Successive substitutions in a nanobody against the flagellar FliJ protein from Lactobacillales

The target was the flagellar FliJ protein from Lactobacillales, in a sequence that may be one domain of it: MDTEEELSKKLDALETDYRKEKQQIKETIEDVHQENRVFRSELESLADYVRYMAKSEEANEPEALQQAYRFLQEAQEEGQMVIKKTLNKLDDEQEEQRLSYQKKRMSYEEDMLLVRKERNS

The starting binder was a nanobody of 119 residues, and both chains were numbered sequentially from their first residue shown: QVQLVESGGGLVQAGGSLRLSCAASGSISSSNIMGWYRQAPGKQRELVAAILRSGYAMYADSVKGRFTISRDNAKNTVYLQMNSLKPGDTAVYYCNLVDLSGDGGKEYWGQGTQVTVSS

All structures, and the direction of every change in binding, were predicted computationally; none was confirmed by measurement.

1. The first mutant carried the substitution V to K at position 98, in CDR3 of the nanobody. In the starting design, which was the first current lead, V98 packed its small nonpolar side chain against Y49 of the target. The predicted interaction was essentially unchanged, so V98 was kept. In the model, K98 still lay against Y49. Elsewhere, binder S31 gained a hydrogen bond to target S45 and S54 gained packing on F39, while L52 lost its packing on F71 and E107 its hydrogen bond to Y49. The carbon chain of lysine can cover an aromatic ring much as valine does, which may be why the exchange was tolerated.

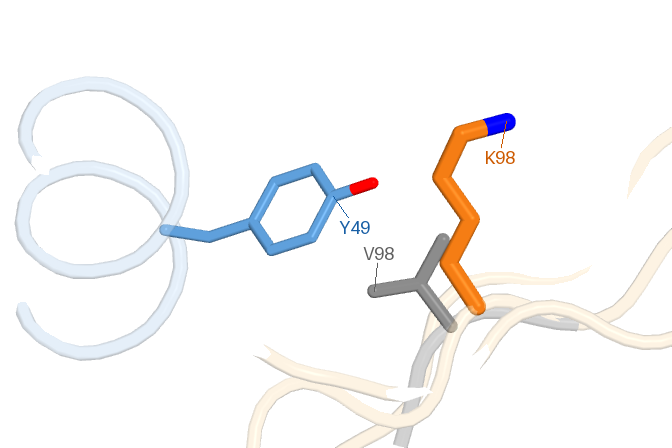
Close-up of V to K at position 98, with the old side chain in gray, the new one in orange and target residue Y49 in blue. Each close-up shows one of several predicted models, with close polar atoms joined by dashes; the discussion ignores those that don't recur across predictions.

2. The next substitution was L to I at position 100, also in CDR3. L100 packed on S45, L46 and Y49 of the target, a largely nonpolar patch with a serine at its edge. The mutant was inferior to the current lead by the score, and L100 was retained. The model did not settle on a reliable placement for the variant, so no contacts could be assigned to I100. Leucine and isoleucine have the same size and are equally nonpolar, differing only in where the side chain branches. The result therefore suggests that the shape of the side chain matters here, as well as its greasiness.

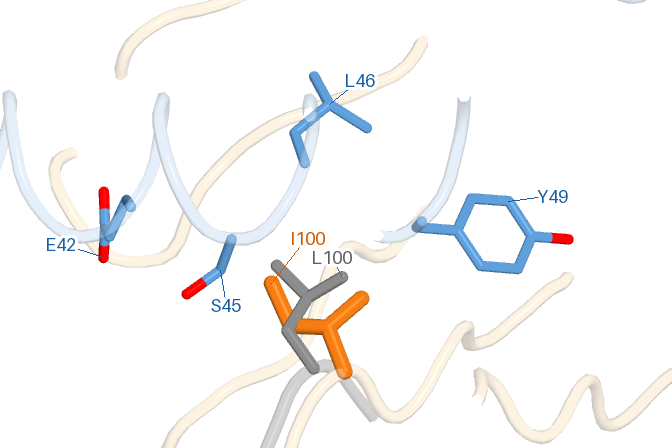
Close-up of L to I at position 100, with target residues E42, S45, L46 and Y49.

3. The third mutant changed M to H at position 58, in CDR2. M58 was a long, flexible, nonpolar side chain lying against F71 and E74 of the target. The modelled interaction became weaker with histidine, and the current lead stayed as it was. No dependable pose was obtained, which leaves the contacts of H58 unknown. A plausible reason is polarity: histidine has a ring, but a polar one, and it would be a poorer partner for the nonpolar face of F71 than methionine.

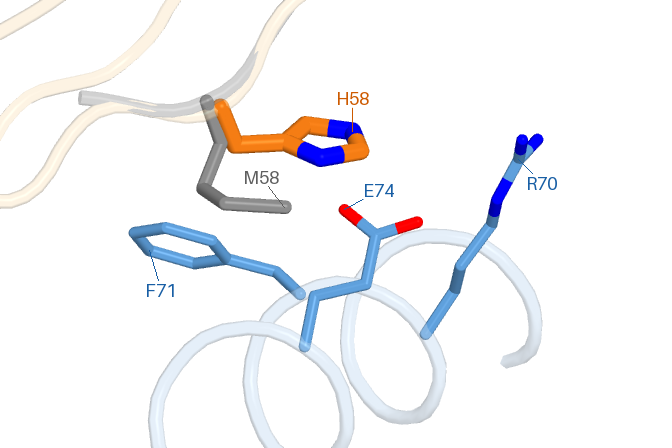
Close-up of M to H at position 58, with target residues R70, F71 and E74.

4. At position 105, in CDR3, G was replaced by W. Glycine has no side chain beyond a hydrogen atom, and G105 made only marginal contact with Y49 of the target. The mutant underperformed the current lead in silico, and G105 was kept. Its binding pose could not be modelled with confidence, so it cannot be said where the tryptophan would go. The likeliest explanation is size, since the largest of the natural side chains was introduced at a place where the loop had carried none.

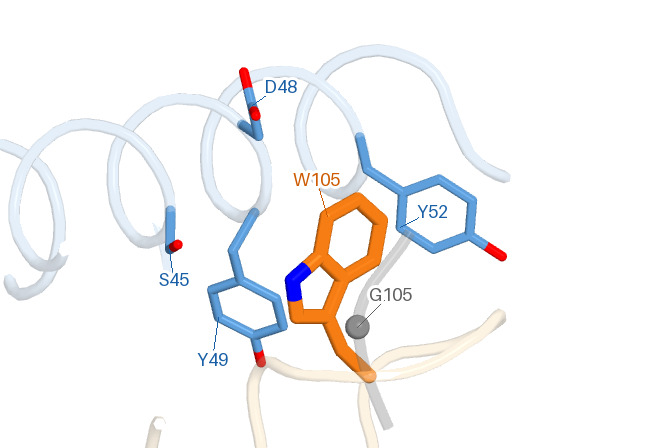
Close-up of G to W at position 105, with target residues S45, D48, Y49 and Y52.

5. The fifth substitution was I to L at position 33, in CDR1. I33 packed on L46 of the target. This mutant was superior by the score and became the current lead, so L33 was carried forward. The contacts do not explain the gain. L33 only grazed L46, and in the same model L52 no longer packed on F39 or F71, while M58 lost its packing on E74. The substitution kept a nonpolar side chain of the same size and altered only its branching. A subtle change of fit is possible, but the model does not show where the advantage arose.

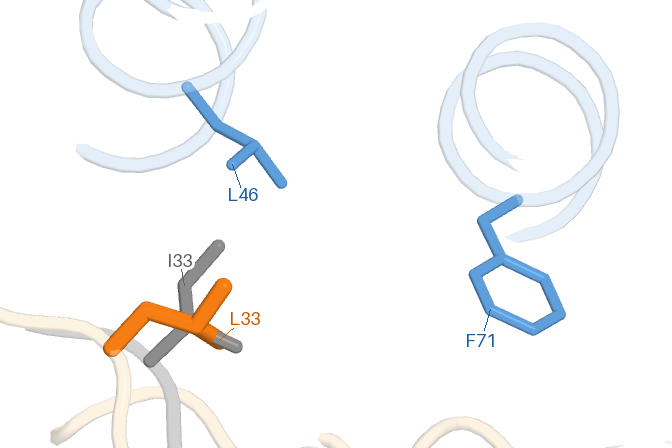
Close-up of I to L at position 33, with target residues L46 and F71.

6. Position 59, at the end of CDR2, was then changed from Y to L. Y59 sat at the margin of the interface and made only slight contact with F71 of the target. A predicted loss followed, and the tyrosine was retained. L59 made the same slight contact with F71, so the contacts offer no reason for the weaker result. Leucine lacks both the aromatic ring and the hydroxyl group of tyrosine, and either may matter more within the nanobody itself than against the target.

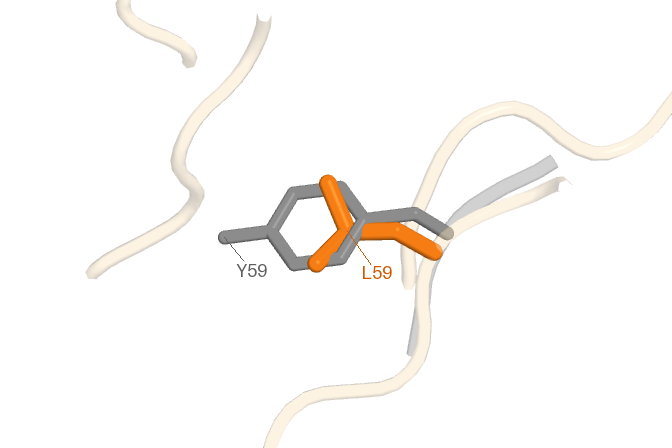
Close-up of Y to L at position 59, where no target residue is close enough to be drawn.

7. In CDR3, G was replaced by P at position 104. G104 lay near Y49 and Y52 of the target but touched them only lightly. The mutant outperformed the current lead in silico and replaced it, so the design now carried both L33 and P104. The proline packed on Y52. This came at a cost elsewhere: Y56 lost a hydrogen bond to the backbone of A75, and E107 lost both its hydrogen bond to Y49 and its packing there. Proline offers a nonpolar surface that glycine lacks, and its contact with the tyrosine ring probably contributed to the gain.

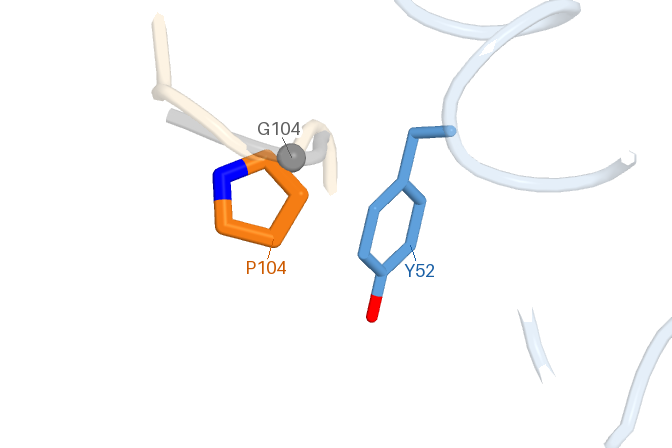
Close-up of G to P at position 104, with target residue Y52.

8. The next substitution, R to Y at position 53, fell in CDR2. R53 was held to E42 of the target by a hydrogen bond from its backbone, not from its charged side chain. The predicted binding was about equal to that of the current lead, which was left unaltered. Y53 made the same backbone hydrogen bond to E42. The side chain went from long and positively charged to aromatic and neutral with little effect, which suggests that it contributes little to the interface.

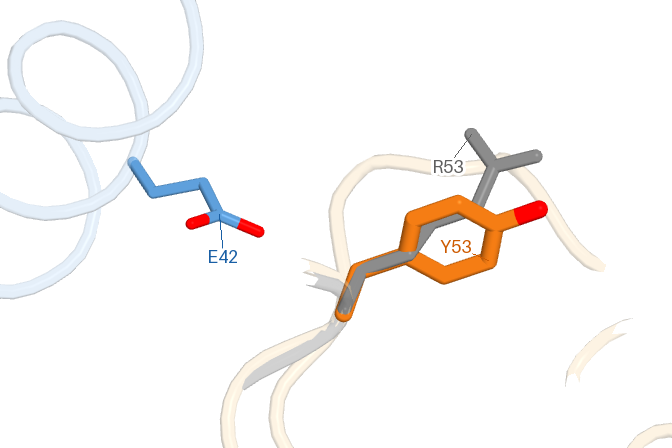
Close-up of R to Y at position 53, with target residue E42.

9. The substitution L to I at position 100 was made again, this time in the lead that carried L33 and P104. L100 still packed on S45, L46 and Y49 of the target. The modelled interaction became much weaker, a larger loss than the same exchange had given in the starting design, and L100 was kept once more. Again the variant could not be placed with confidence. The repeated loss strengthens the inference that the branching of leucine suits this patch better than that of isoleucine, although the contacts of I100 remain unknown.

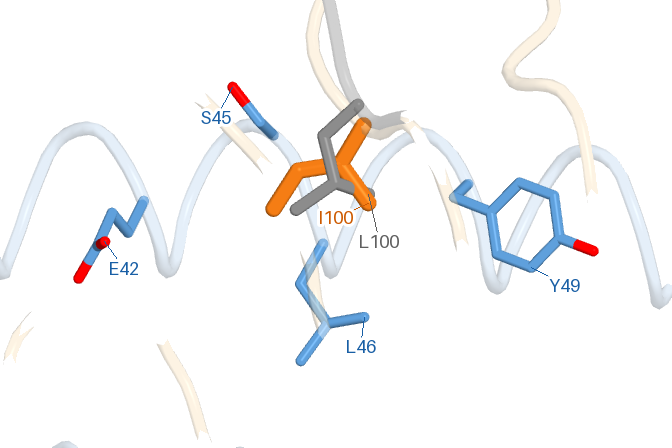
Close-up of L to I at position 100 in the later lead, with target residues E42, S45, L46 and Y49.

10. Position 53 was tested again with R to K, an exchange that preserved the positive charge. R53 still contributed its backbone hydrogen bond to E42 of the target. By the score the mutant was level with the current lead, and the arginine stayed. K53 kept the backbone hydrogen bond and added no other contact. Since a charged and an uncharged replacement had now given the same result, the charge at this position appears to matter little.

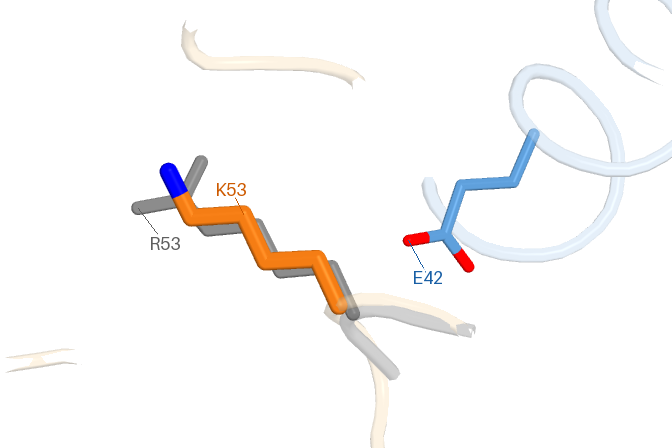
Close-up of R to K at position 53, with target residue E42.

11. A third substitution at position 53 replaced R with F, which is aromatic and wholly nonpolar. The residue it replaced was joined to E42 of the target through its backbone alone. No meaningful change was predicted, and the lead again kept R53. The backbone hydrogen bond to E42 was present with F53 as well. Positive, polar aromatic and nonpolar aromatic side chains had all proved equivalent in the predictions, in keeping with a position that works through its backbone.

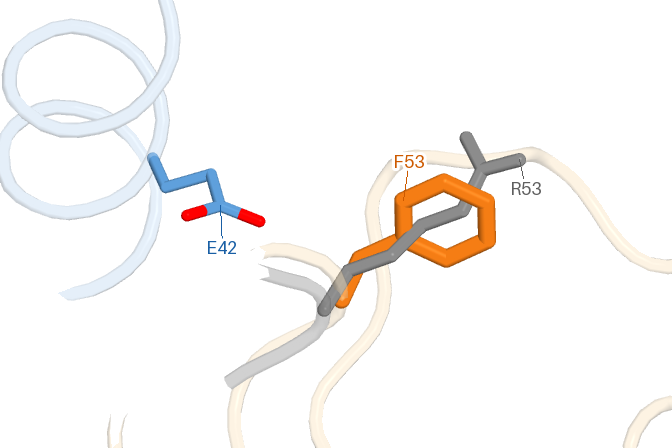
Close-up of R to F at position 53, with target residue E42.

12. The twelfth mutant returned to position 58 in CDR2, now with M to F. In the current lead, M58 packed on F71 of the target alone. The substitution brought a predicted gain, and F58 was carried forward together with L33 and P104. The phenylalanine packed on L46, F71 and A75, a wider nonpolar patch than methionine had covered. A flat, nonpolar aromatic ring probably suits this surface. The earlier loss with histidine, a polar ring, fits the same view, though that mutant was made in the starting design.

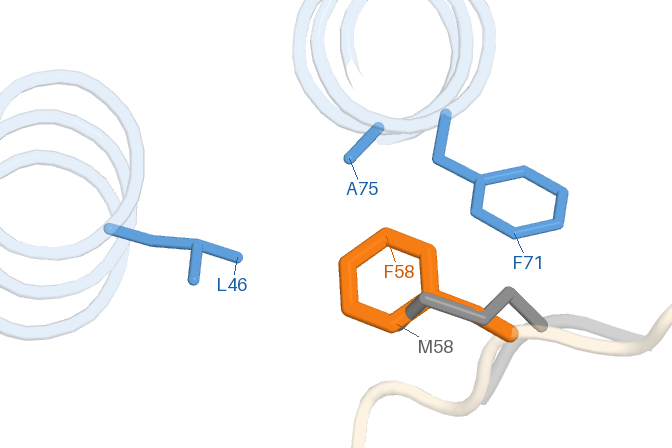
Close-up of M to F at position 58, with target residues L46, F71 and A75.

13. At position 52, in CDR2, L was exchanged for E. In the current lead, L52 packed on E42 of the target, where the carbon chain of the glutamate can meet a nonpolar side chain. The mutant was far inferior by the score, and L52 was retained. The model gave no trustworthy pose for it. A reasonable inference is that the position needs a nonpolar side chain; the new negative charge, close to the like charge of E42, may have made matters worse.

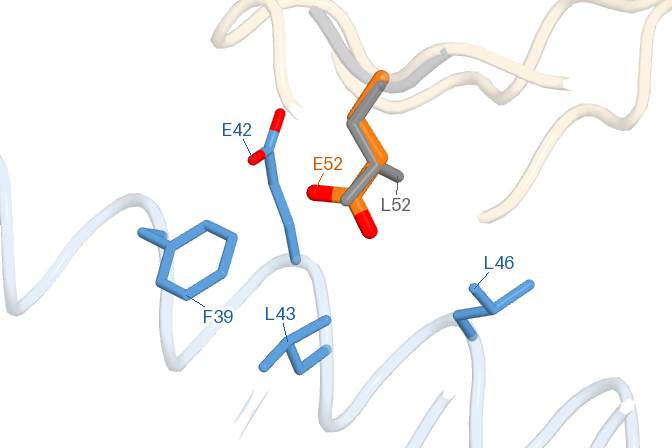
Close-up of L to E at position 52, with the variant laid onto the earlier design's pose and target residues F39, E42, L43 and L46 shown.

14. Position 33 in CDR1 was revisited with L to F. L33, carried since the fifth mutant, made only light contact with L46 of the target. The predicted loss was large, and the leucine was kept. Yet the model showed more contacts, not fewer: F33 packed on L46 and Y49, and E107 regained a hydrogen bond to Y49. The contacts therefore do not account for the result. Phenylalanine is bulkier than either leucine or isoleucine, and the extra size may have carried a cost that a list of contacts does not reveal.

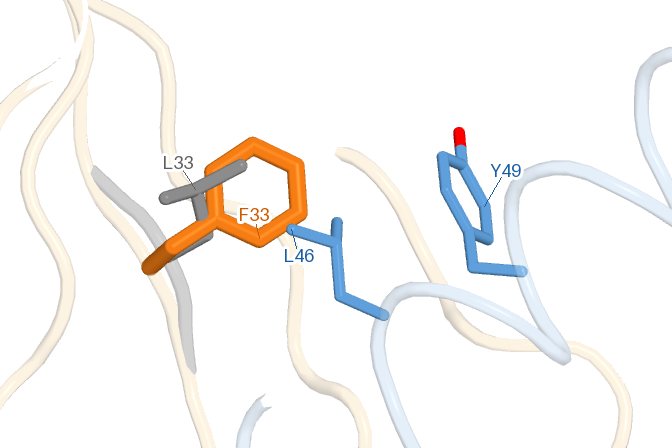
Close-up of L to F at position 33, with target residues L46 and Y49.

15. V was replaced by H at position 98 in CDR3, where V98 packed on Y49 of the target. The mutant underperformed the current lead in silico, and the valine remained. H98 kept the packing on Y49 and added a hydrogen bond to it, so the visible contacts would have suggested the opposite outcome. Polarity alone is not a sufficient reason, because lysine had been tolerated here in the starting design. The cause is unclear from the model.

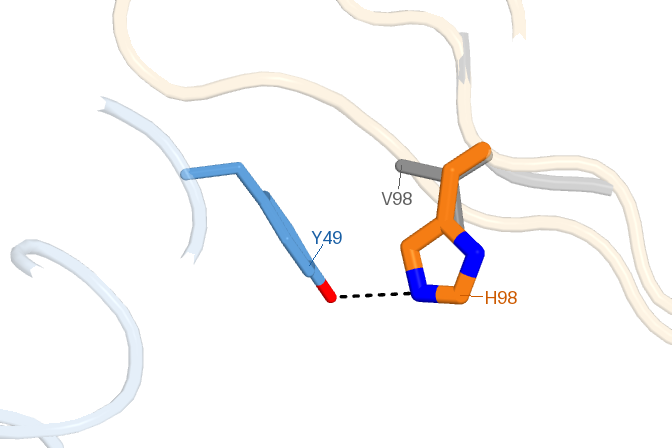
Close-up of V to H at position 98, with target residue Y49.

16. The next mutant carried L to S at position 100, again in CDR3. L100 packed on S45, L46 and Y49 of the target, as it had from the start. A large loss in predicted binding resulted, and L100 stayed in place. No reliable pose was found for the variant. Serine is small and polar and cannot fill the space of a leucine or cover the same nonpolar surface, which probably explains the loss. Isoleucine had failed here too, so nonpolar character appears necessary but not sufficient.

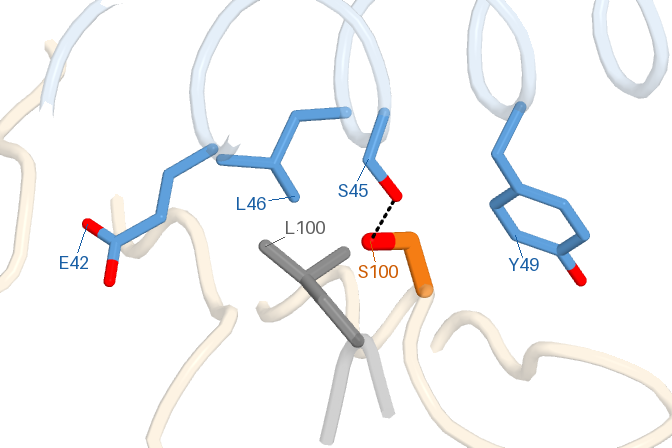
Close-up of L to S at position 100, with target residues E42, S45, L46 and Y49.

17. At position 107, in CDR3, E was shortened to D. E107 had made a hydrogen bond to Y49 of the target in the starting design, but in the current lead it only brushed that residue. The mutant matched the current lead by the score, and the glutamate was left in place. D107 touched Y49 just as lightly. The charge was preserved and the side chain was shorter by one carbon, a small change at a place where little contact remained to be disturbed.

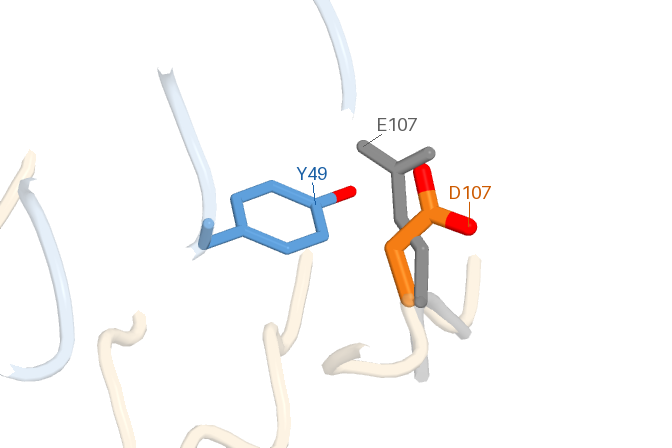
Close-up of E to D at position 107, with target residue Y49.

18. Position 52 in CDR2 was changed once more, from L to N. L52 packed on E42 of the target. The modelled interaction again became much weaker, and L52 was kept. As with glutamate, the variant had no pose that could be relied on. Asparagine is polar but uncharged, so repulsion between like charges cannot be the whole explanation for the losses at this position. The loss of a nonpolar side chain is common to both mutants and is the simpler reading.

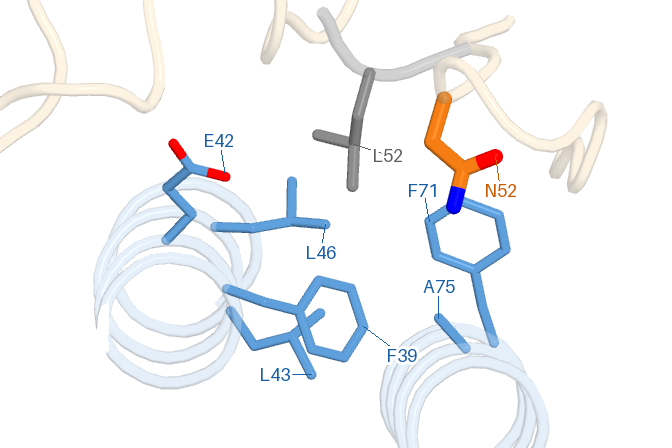
Close-up of L to N at position 52, with target residues F39, E42, L43, L46, F71 and A75.

19. The last mutant changed Y to V at position 59 in CDR2. Y59 still made no more than slight contact with F71 of the target. The substitution was inferior by the score, and the tyrosine was retained. V59 had no lasting contact with the target at all. So little contact was lost that it hardly explains the result. Valine and leucine both lack the ring and hydroxyl of tyrosine, and both gave a predicted loss, which again leaves open a role within the nanobody.

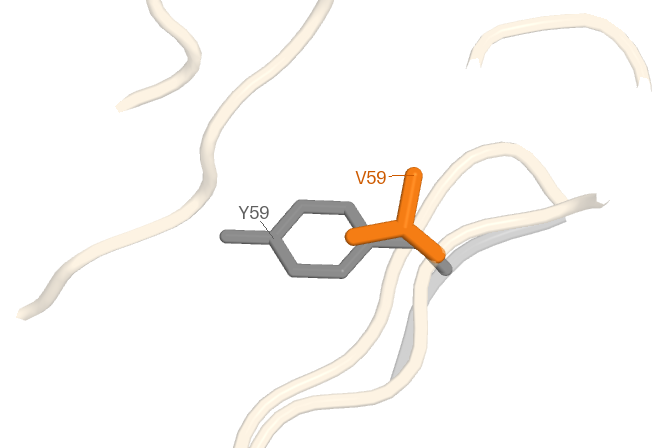
Close-up of Y to V at position 59, where no target residue is close enough to be drawn.

The best design was therefore the lead established by the twelfth mutant, with L33, P104 and F58 in place of I33, G104 and M58. It was far superior to the starting design by the score: QVQLVESGGGLVQAGGSLRLSCAASGSISSSNLMGWYRQAPGKQRELVAAILRSGYAFYADSVKGRFTISRDNAKNTVYLQMNSLKPGDTAVYYCNLVDLSGDPGKEYWGQGTQVTVSS

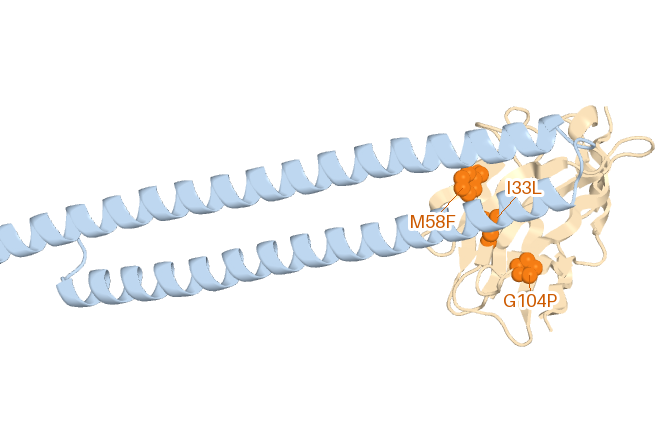
The whole final complex, with the target in pale blue, the binder in pale orange and the side chains that differ from the start as orange spheres.

The predictions favor a binder that presents a mainly nonpolar surface to the helices of this target, with a few hydrogen bonds at its acidic residues. Position 100 carried the clearest requirement: leucine, against S45, L46 and Y49, where both isoleucine and serine were predicted to weaken binding. Position 52 likewise favored leucine over the polar glutamate and asparagine. At position 58, a nonpolar aromatic side chain was preferred, packed on L46, F71 and A75, and a polar ring was best avoided. Proline at position 104 was favored over glycine and met Y52, whereas tryptophan at the neighboring position 105 was not tolerated.

Other positions call for more caution. Leucine was preferred at position 33 over isoleucine and phenylalanine, although the contacts did not show why. Tyrosine was favored at position 59 despite its slight contact with the target. Valine at position 98 could be exchanged for lysine in the starting design, but histidine was unfavorable in the later lead. The side chain at position 53 appeared free to vary as long as the backbone hydrogen bond to E42 remained, and aspartate served as well as glutamate at position 107. S54, which bonded to E42, and Y56, which packed on F39, A75 and E78 and bonded to E78, kept these roles in the final model but were never varied, so their importance is inferred from contacts alone. Above all, added contacts were not a reliable guide: F33 and H98 both gained them and were still predicted to bind less well.